# A nanobody against a Sinirhodobacter nucleotidyltransferase: what each replacement did

The target is a nucleotidyltransferase from Sinirhodobacter, possibly one domain of it.

Target sequence: MGDVPEKPSQALMQGRHVIRQLVAQHRASNPRVFGSVLRREDGEDSDLDILVDPMPQTTLFDLGGLQEALEEALDVRVDVRTPRDLPERVRYRVLSEAVPV

Starting nanobody sequence: EVQLQESGGGLVQAGGSLRLSCAASGSIFDIYLMGWYRQAPGKQREVVAVINSYGLANYVDSVKGRFTISRDNAKNTVYLQMNSLKPEDTAVYYCNVEDGFGGRRREWGKGTLVTVSS

Predicted complex (target, then binder):
């Protein structure tokens, strides 16, 4: 029995294994985190921002299902994105700064 | 604050067509994902189609080949072209948007009723 995380950085620390497992189960790979969690600026209402690489056959439903599964498992809000989903103006910076799970 | 307004619903005979529109307005910033969902009487809301910012689209199997989702990023509007309509497509159709980078925001429209008569 463990504590329920109050914010995304706690959920990440407690759930790295679960994140890797669920990402693989939803036809994606290379989970990385970005955003406020990296800068330790996250609060209870912040999202856990996860970046993944899709496979050629991966659908938006796979990615949406992954997001839902992560939210259920980690009990925090989760945003799942792929590199191409990132706005062009920040894509390079986010990709270079993202840290593996 | 993002506001969504669906339009284009109505009563149509089986085999007919309708085109739904949903315009997003307000404090919109880098809309990542837009989609159409539907809820039939007594059932849970289900996804119909989703489309991302660069036009990749996916459909639930029951509508593949009959429905086409598209979006106009300049107008922040998503469309659903529904062809070969069947009575089982009868539902309230809702649009949904997910904001992009820097914050997560999932917003729902009020819904537009589609009734397909047999």
């Amino acid at each position: 029995m463990g504590d329920v995380p109050e914010k995304p950085s706690q959920a990440l620390m407690q759930g790295r294994h679960v994140i890797r497992q669920l990402v693989a189960q939803h036809r994606a790979s290379n989970p990385r985190v970005f955003g406020s969690v990296l800068r330790r600026e996250d609060g209870e209402d912040s999202d856990l921002d996860i970046l993944v690489d899709p496979m050629p056959q991966t659908t938006l439903f796979d990615l949406g299902g992954l997001q839902e599964a992560l939210e259920e498992a980690l009990d925090v809000r989760v945003d799942v994105r792929t590199p191409r989903d990132l706005p062009e103006r920040v894509r390079y910076r986010v990709l270079s700064e993202a840290v593996p799970v | 604050e993002v506001q969504l307004q669906e339009s284009g619903g109505g009563l149509v005979q089986a085999g007919g067509s309708l085109r739904l529109s949903c315009a997003a307005s307000g404090s919109i910033f880098d809309i990542y994902l837009m989609g159409w969902y539907r809820q039939a009487p007594g059932k849970q809301r289900e996804v119909v189609a989703v489309i991302n910012s660069y036009g990749l689209a996916n459909y639930v199997d029951s509508v593949k080949g009959r429905f086409t989702i598209s979006r106009d990023n300049a107008k922040n509007t998503v469309y659903l072209q529904m062809n070969s309509l069947k009575p089982e497509d009868t539902a309230v159709y809702y649009c949904n948007v997910e904001d992009g980078f820097g914050g997560r925001r999932r917003e729902w429209g009020k819904g537009t009723l589609v009734t397909v008569s047999s």

Every structure and every effect on binding described here was computed by a model; none of it was measured in an experiment.

## 1. Tyr54→Lys, Tyr59→Lys and Arg104→Lys

This mutant carried three replacements in the starting nanobody. Tyr54, in CDR2, packed against the target's Arg84. Tyr59, also in CDR2, only grazed the target's Phe61. Arg104, in CDR3, formed salt bridges with the target's Asp47 and Glu71, though it also sat near the like-charged Arg77.

Model says the three replacements together weaken the interface with the target, by a large margin. The starting design remained the running best. No reliable placement was predicted for the new lysines, so their contacts are unknown. One plausible problem is Lys54, which would bring a positive charge towards the target's Arg84, but the three changes can't be separated.

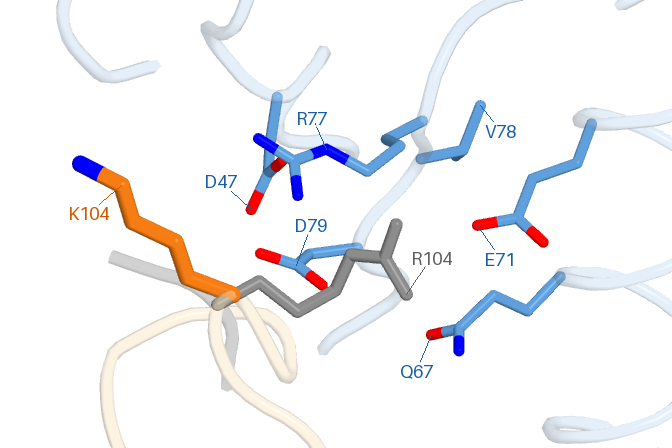
Arg104→Lys laid onto the earlier design's pose, with the old side chain in gray, the new one in orange and target residues Asp47, Gln67, Glu71, Arg77, Val78 and Asp79 in blue. In every panel, a dashed line is a polar contact in that particular model; the text follows the consensus of the predictions, so the two can differ.

## 2. Glu98→Lys and Arg104→Met

Both replacements were in CDR3 of the starting design. Glu98 paired with the target's Arg81 but sat close to Asp79, another negative charge. Arg104 had the salt bridges to Asp47 and Glu71 described above.

Now, when it comes to this pair, predicted binding to the target got better, and the double mutant became the running best. Lys98 hydrogen-bonded to the target's Gln67, while the backbone of Met104 hydrogen-bonded to Asp47. Elsewhere, the binder's Asp30 gained a salt bridge with Arg81, and Tyr32 exchanged a hydrogen bond to Asp85 for one to Asp79. Removing the repulsion between Glu98 and Asp79 probably helped, but the share owed to each replacement is unknown.

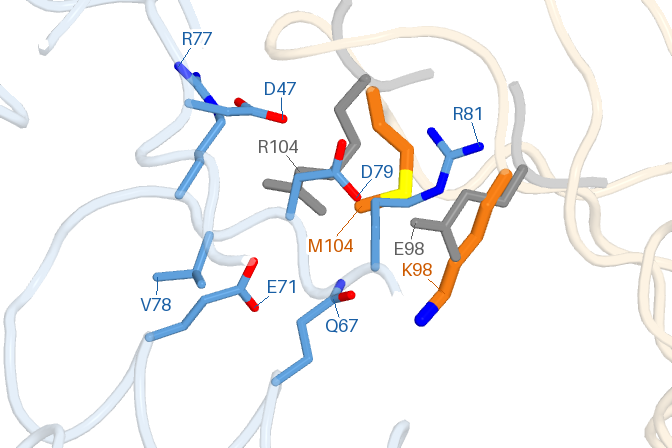
Glu98→Lys and Arg104→Met, with target residues Asp47, Gln67, Glu71, Arg77, Val78, Asp79 and Arg81.

## 3. Asp30→Met

Asp30, in CDR1, now had a salt bridge with the target's Arg81 and packed against Pro87. This mutant changed that residue alone.

It was through Asp30→Met that the binder was modified, and its predicted affinity for the target fell. The running best was kept. Met30 still packed against Pro87 but, being uncharged, could not pair with Arg81, which may explain the loss. The binder's Lys98 picked up a salt bridge with Asp79, at the price of sitting near the like-charged Arg81, and Tyr32 lost its hydrogen bond to Asp79.

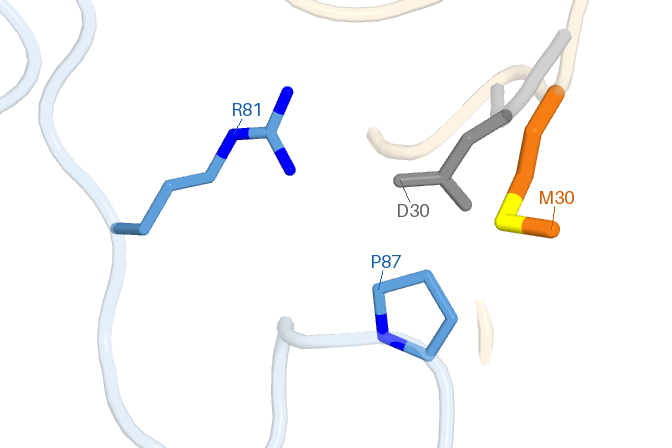
Asp30→Met, with target residues Arg81 and Pro87.

## 4. Ser53→Arg

Ser53 is a small polar residue in CDR2. In the running best it had no lasting contact with the target.

Model says Ser53→Arg weakens the interface with the target, and the predicted drop was large. The running best stayed as it was. The model could not place Arg53 reliably, so there are no contacts to interpret. Swapping a small side chain for a long, charged one may simply have been too much for this spot.

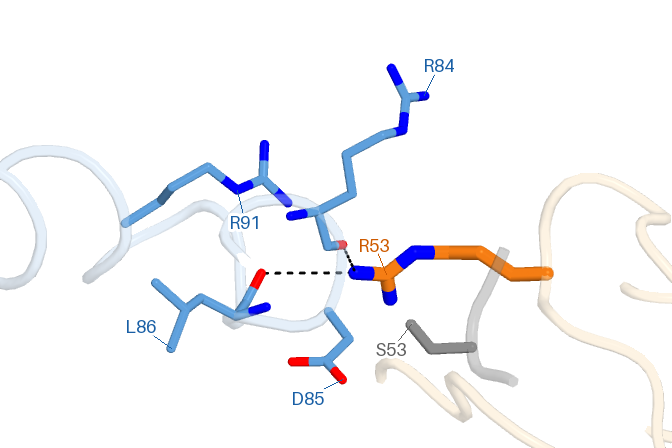
Ser53→Arg, with target residues Arg84, Asp85, Leu86 and Arg91.

## 5. Asn52→Asp

Asn52, in CDR2, packed against the target's Leu60. The replacement is almost the same size but adds a negative charge.

Now, when it comes to Asn52→Asp, predicted binding to the target got worse, so the running best was retained. Asp52 formed a salt bridge with Arg84, and the whole binder shifted on the target. Tyr54's side chain gained hydrogen bonds to the backbone of Arg84 and to Arg91, while Asp30 lost its salt bridge with Arg81. That is more polar contact gained than lost, so the contacts don't explain the result.

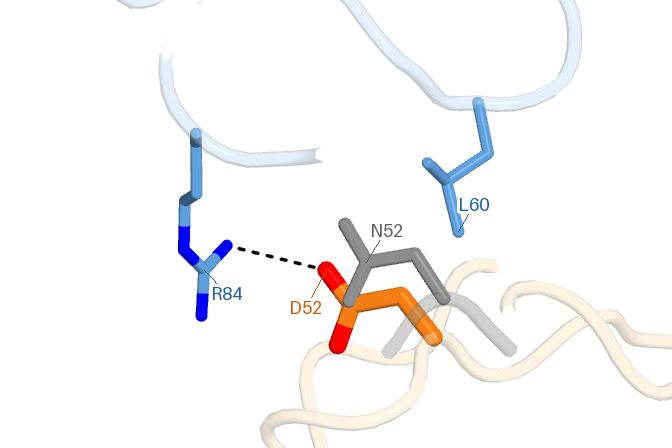
Asn52→Asp, with target residues Leu60 and Arg84.

## 6. Leu33→Arg and Gly100→Arg

Leu33, in CDR1, packed against the target's Leu60. Gly100, in CDR3, used its backbone to hydrogen-bond with Arg81. This mutant put an arginine at both positions.

It was through these two arginines that the binder was modified, and its predicted affinity for the target fell sharply. The running best did not change. Neither arginine had a dependable modelled position. A charged side chain suits a greasy neighbor like Leu60 poorly, and another positive charge near Arg81 is no more promising, but the mutant doesn't show which replacement did the damage.

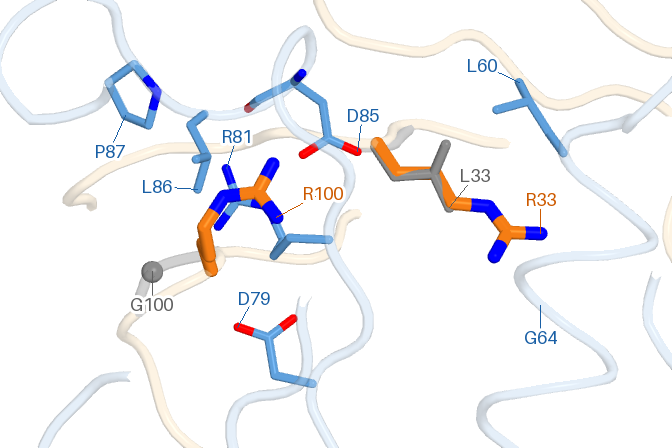
Leu33→Arg and Gly100→Arg laid onto the earlier design's pose, with target residues Leu60, Gly64, Asp79, Arg81, Asp85, Leu86 and Pro87.

## 7. Tyr32→Val, Gly103→Tyr and Arg105→Met

Tyr32, in CDR1, hydrogen-bonded to the target's Asp79 and packed against Arg81. In CDR3, Gly103 made slight contact with Asp47, and Arg105 made slight contact with Arg77.

Model says this trio weakens the interface with the target, and the running best was kept. Val32 had only a glancing contact with Arg81, and Met105 had no lasting one. Tyr103 did pack against Asp47 and Arg77. The binder also shifted, and Asp30 lost its contacts with both Arg81 and Pro87. Valine has neither the ring nor the hydroxyl of tyrosine, a likely part of the loss, though the other two changes may have contributed.

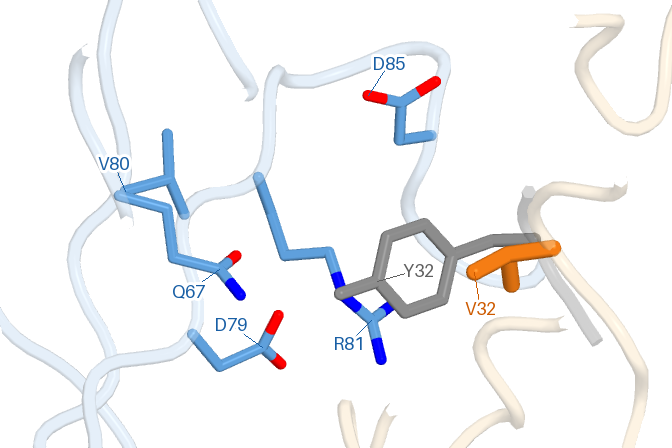
Tyr32→Val, with target residues Gln67, Asp79, Val80, Arg81 and Asp85.

## 8. Leu56→Ile and Asn58→Glu

Both residues are in CDR2. Leu56 packed against the target's Leu60. Asn58 packed against Thr59, Leu60 and Phe61, and its side chain hydrogen-bonded to the backbone of Leu60.

Now, when it comes to this pair, predicted binding to the target got much worse. The running best stood. Neither new side chain could be placed with confidence. Leucine to isoleucine is a mild change, whereas glutamate is larger than asparagine and charged, so Asn58→Glu is the likelier culprit. That remains a guess, because the two were made together.

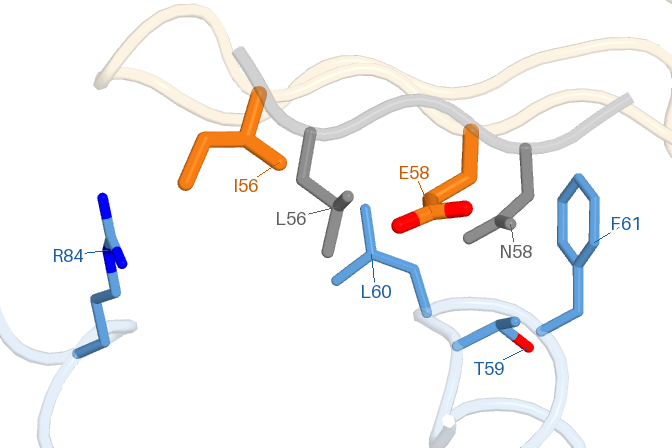
Leu56→Ile and Asn58→Glu, with target residues Thr59, Leu60, Phe61 and Arg84.

## 9. Leu56→Glu

This mutant changed Leu56 alone, replacing the greasy side chain that packed against the target's Leu60 with a negatively charged one.

It was through Leu56→Glu that the binder was modified, and its predicted affinity for the target held about steady. The replacement was not carried forward. Glu56 gave up the packing on Leu60 and formed a salt bridge with Arg84. Side-chain hydrogen bonds also appeared from Tyr32 to Arg81, from Tyr54 to the backbone of Arg84 and from Arg106 to the backbone of Asp45, while Asp30 lost its salt bridge with Arg81. The gains and losses may roughly have cancelled out.

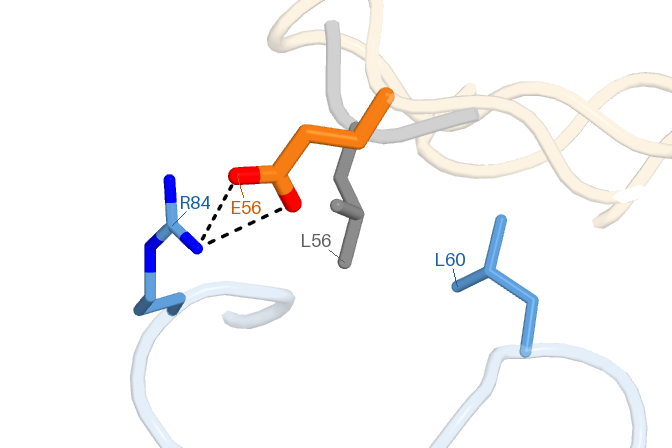
Leu56→Glu, with target residues Leu60 and Arg84.

## 10. Leu56→Met

Here the same leucine, still packed against the target's Leu60 in the running best, was replaced by another greasy residue.

Model says Leu56→Met leaves the interface with the target about as it was, and the running best was kept. Met56 packed against Leu60 just as leucine had. The two side chains are similar in size and character, which probably explains why so little changed.

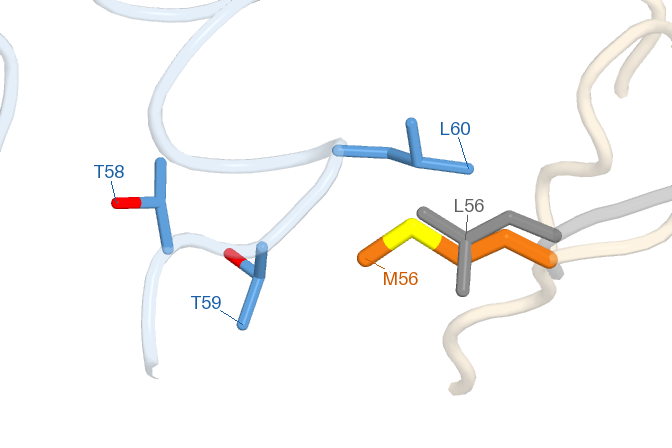
Leu56→Met, with target residues Thr58, Thr59 and Leu60.

## 11. Asp30→Trp, Tyr32→Trp and Asn52→Val

Asp30 paired with the target's Arg81 and packed on Pro87. Tyr32 hydrogen-bonded to Asp79 and packed on Arg81. Asn52 packed on Leu60. This mutant replaced all three.

Now, when it comes to this trio, predicted binding to the target got far worse, and the running best stayed in place. Yet the new residues did find partners: Trp30 packed against Asp85, Leu86 and Pro87, Trp32 against Arg81 and Asp85, and Val52 against Leu60. Tyr54, Lys98 and the backbone of Gly102 gained polar contacts with Asp85, Asp79 and Arg81 respectively. Leu33 lost its packing on Leu60. These contacts don't account for so large a drop.

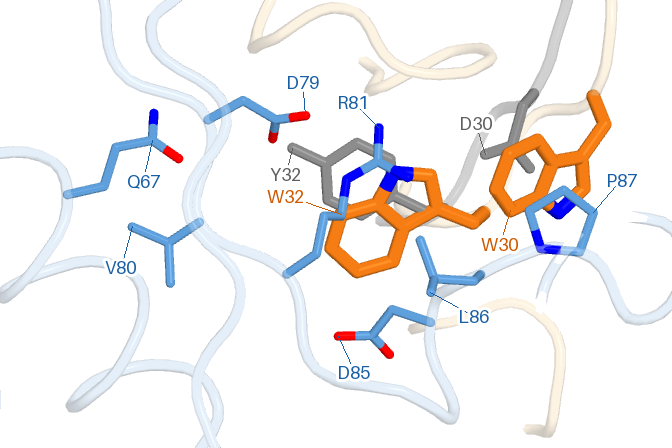
Asp30→Trp and Tyr32→Trp, with target residues Gln67, Asp79, Val80, Arg81, Asp85, Leu86 and Pro87.

## 12. Tyr59→Thr

Tyr59 sits at the edge of the interface, where it made only slight contact with the target's Phe61. The replacement is much smaller and still polar.

It was through Tyr59→Thr that the binder was modified, and its predicted affinity for the target rose. This mutant became the running best. Thr59 touched Phe61 as lightly as tyrosine had, and Asp30 lost both its salt bridge with Arg81 and its packing on Pro87. Nothing in the contacts explains the improvement.

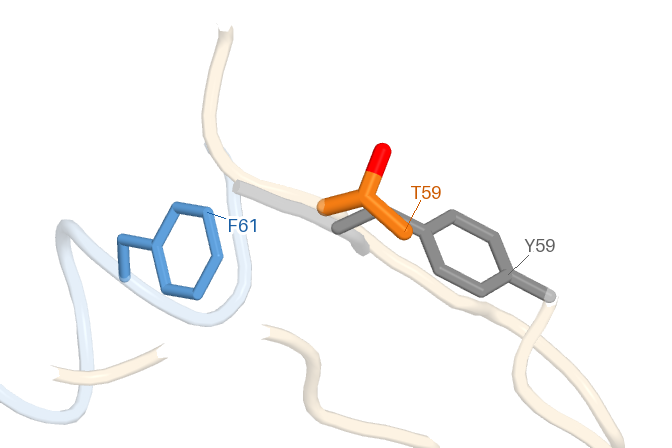
Tyr59→Thr, with target residue Phe61.

## 13. Gly102→Glu

Gly102, in CDR3, has no side chain to offer and only brushed the target's Asp49. The replacement gave this position a long, negatively charged one.

Model says Gly102→Glu strengthens the interface with the target, and the mutant became the running best. Glu102 formed a salt bridge with Arg39 and packed against Gly35. The new pairing of opposite charges is the likely reason.

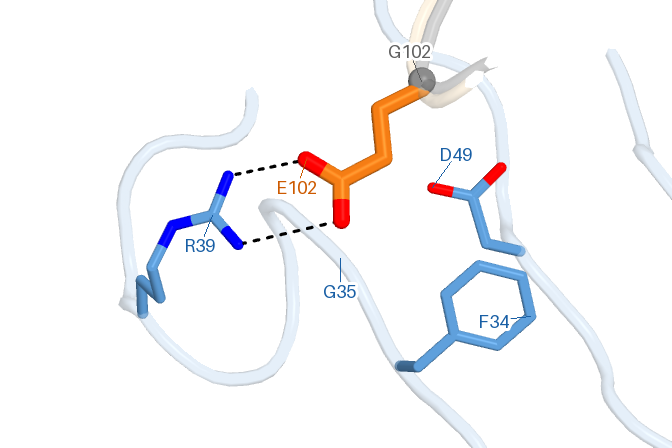
Gly102→Glu, with target residues Phe34, Gly35, Arg39 and Asp49.

## 14. Val50→Phe and Glu102→Asp

Val50, in CDR2, packed against the target's Leu60 and Phe61. Glu102 held the salt bridge with Arg39. This mutant enlarged the first side chain and shortened the second.

Now, when it comes to this pair, predicted binding to the target got far worse. The running best was retained. Neither Phe50 nor Asp102 had a trustworthy modelled position. Phenylalanine may be too bulky where valine fitted, and aspartate may be too short to reach Arg39, but the mutant can't tell these apart.

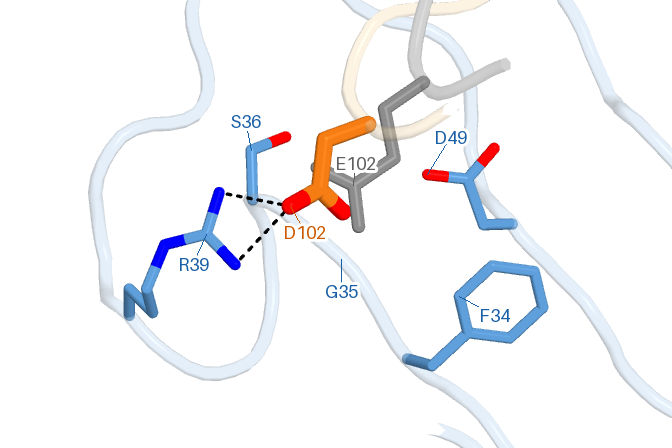
Glu102→Asp, with target residues Phe34, Gly35, Ser36, Arg39 and Asp49.

## 15. Tyr32→Trp, Leu33→Ile and Leu56→Glu

Tyr32 hydrogen-bonded to the target's Asp79 and Arg81 and packed against Arg81. Leu33 and Leu56 both packed against Leu60.

It was through these three replacements that the binder was modified, and its predicted affinity for the target rose, making this the running best. Trp32 lost the hydrogen bonds but packed against Arg81 and Asp85. Ile33 made only light contact with Leu60, and Glu56 formed a salt bridge with Arg84. Tyr54's side chain gained a hydrogen bond to the backbone of Arg84, Val60 gained packing on Phe61, and Arg106 lost a hydrogen bond to the backbone of Val78. The opposite charges of Glu56 and Arg84 may have helped, but credit can't be divided among the three.

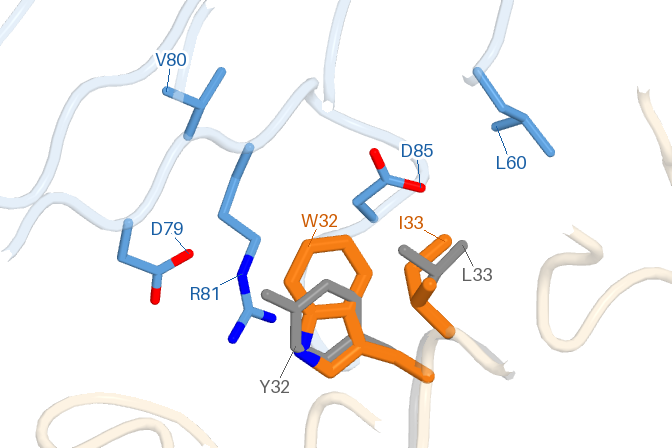
Tyr32→Trp and Leu33→Ile, with target residues Leu60, Asp79, Val80, Arg81 and Asp85.

## 16. Thr59→Tyr and Glu102→Tyr

Thr59 touched the target's Phe61 lightly. Glu102 held its salt bridge with Arg39, despite sitting near the like-charged Asp49. This mutant placed a tyrosine at each position.

Model says this pair weakens the interface with the target, and by a wide margin, so the running best was kept. Tyr59 again touched Phe61 only lightly. Tyr102 packed against Phe34 and Gly35, but tyrosine is neutral and could not replace the salt bridge, a likely part of the loss. Val60 also lost its packing on Phe61, and Phe101 lost its packing on Phe34 and Leu86.

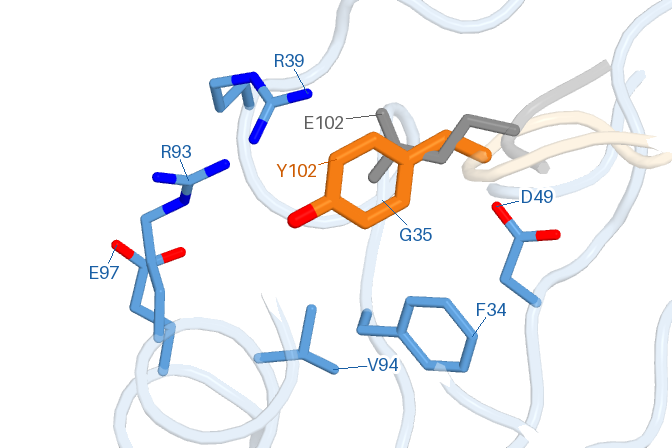
Glu102→Tyr, with target residues Phe34, Gly35, Arg39, Asp49, Arg93, Val94 and Glu97.

## 17. Gly100→Tyr

Gly100 hydrogen-bonded through its backbone to the target's Arg81. Its neighbor in the binder, Phe101, packed into a greasy patch of the target that includes Phe34, Leu86 and Pro87.

Now, when it comes to Gly100→Tyr, predicted binding to the target got far worse, and the running best stood. The backbone hydrogen bond survived, and Tyr100 packed against Pro87 and Val90. The binder's Phe29 and Asp30 also gained packing around Pro87. However, Phe101 lost its packing on Phe34, Leu86 and Pro87. The bulky new ring probably crowded Phe101 out.

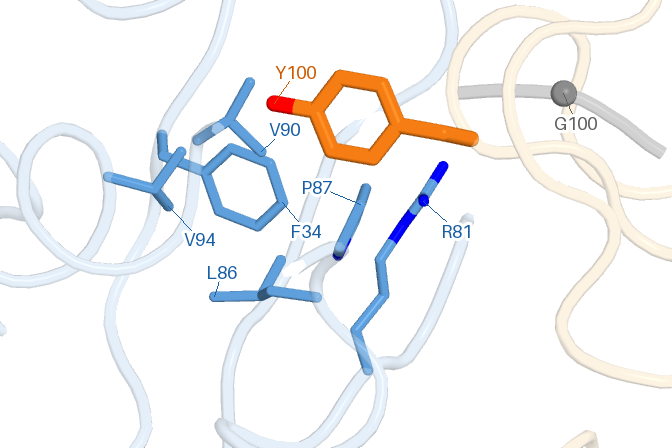
Gly100→Tyr, with target residues Phe34, Arg81, Leu86, Pro87, Val90 and Val94.

## 18. Glu56→Ser, Gly103→Leu and Arg106→Asn

Glu56 had a salt bridge with the target's Arg84. Gly103 made slight contact with Asp47. Arg106, in CDR3, had a salt bridge with Glu71, though it also sat near Arg77.

It was through these three replacements that the binder was modified, and its predicted affinity for the target fell. The running best was not replaced. Ser56 just grazed Leu60, Leu103 touched Asp47 no more than glycine had, and Asn106 made no lasting contact. Tyr54, Lys98 and Phe101 also lost contacts, with the backbone of Arg84, Gln67 and Leu86 respectively. Two salt bridges disappeared with the charged side chains, which probably mattered, though the mutant doesn't weigh one against the other.

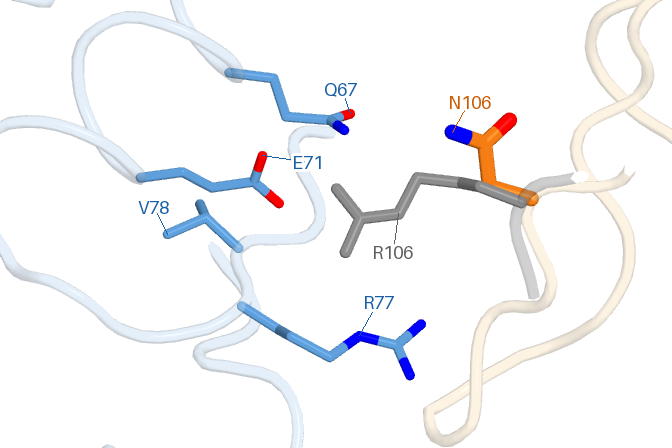
Arg106→Asn, with target residues Gln67, Glu71, Arg77 and Val78.

## The overall best and what this target wants

The overall best was the mutant from section 15. It differs from the starting design by Tyr32→Trp, Leu33→Ile, Leu56→Glu, Tyr59→Thr, Glu98→Lys, Gly102→Glu and Arg104→Met, and its predicted binding was far better.

Final nanobody sequence: EVQLQESGGGLVQAGGSLRLSCAASGSIFDIWIMGWYRQAPGKQREVVAVINSYGEANTVDSVKGRFTISRDNAKNTVYLQMNSLKPEDTAVYYCNVKDGFEGMRREWGKGTLVTVSS

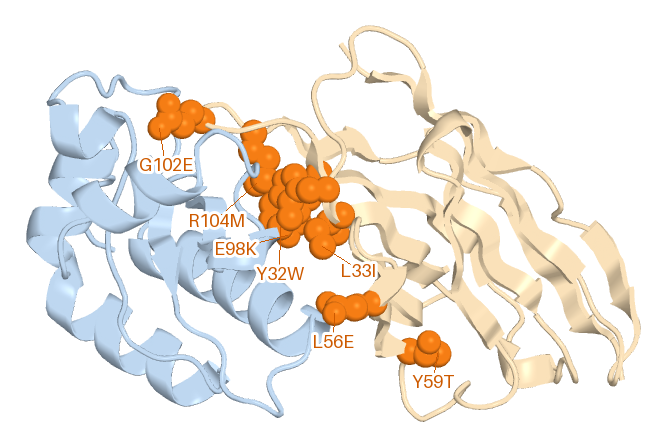
The whole final complex, with the target in pale blue, the binder in pale orange and the side chains that differ from the start as orange spheres.

The predictions favor a binder that matches both the greasy and the charged parts of this site. Around the target's Leu60 and Phe61, that means a compact Val50 and an unchanged Asn58, whose side chain also hydrogen-bonds to the backbone of Leu60. Asn52 is best left alone, since even aspartate was predicted to be worse. Phe101 fills the patch formed by Phe34, Leu86, Pro87 and Val90, and it seems to need a small glycine beside it at position 100.

The target's arginines reward well-placed negative charge. Glu102 suits Arg39, and neither aspartate nor tyrosine did well there, though each was tried alongside another change. Glu56 can pair with Arg84, but leucine and methionine were predicted to be about as good in an earlier background. Arg106 appears useful opposite Glu71. Lys98 and Met104 worked as a pair, so their separate value is unknown.

At position 32, an aromatic residue looks sensible: tryptophan was part of the best design, but also of a much poorer one. Asp30 is less clear. Replacing it with methionine hurt, yet later improvements came without its salt bridge to Arg81. At position 59, small threonine was favored over tyrosine, for reasons the contacts don't show.

The main things to avoid are arginine at position 53, bulk at position 100, and extra positive charge facing the target's arginines. New contacts alone are a poor guide, as several mutants gained them and were still predicted to bind worse.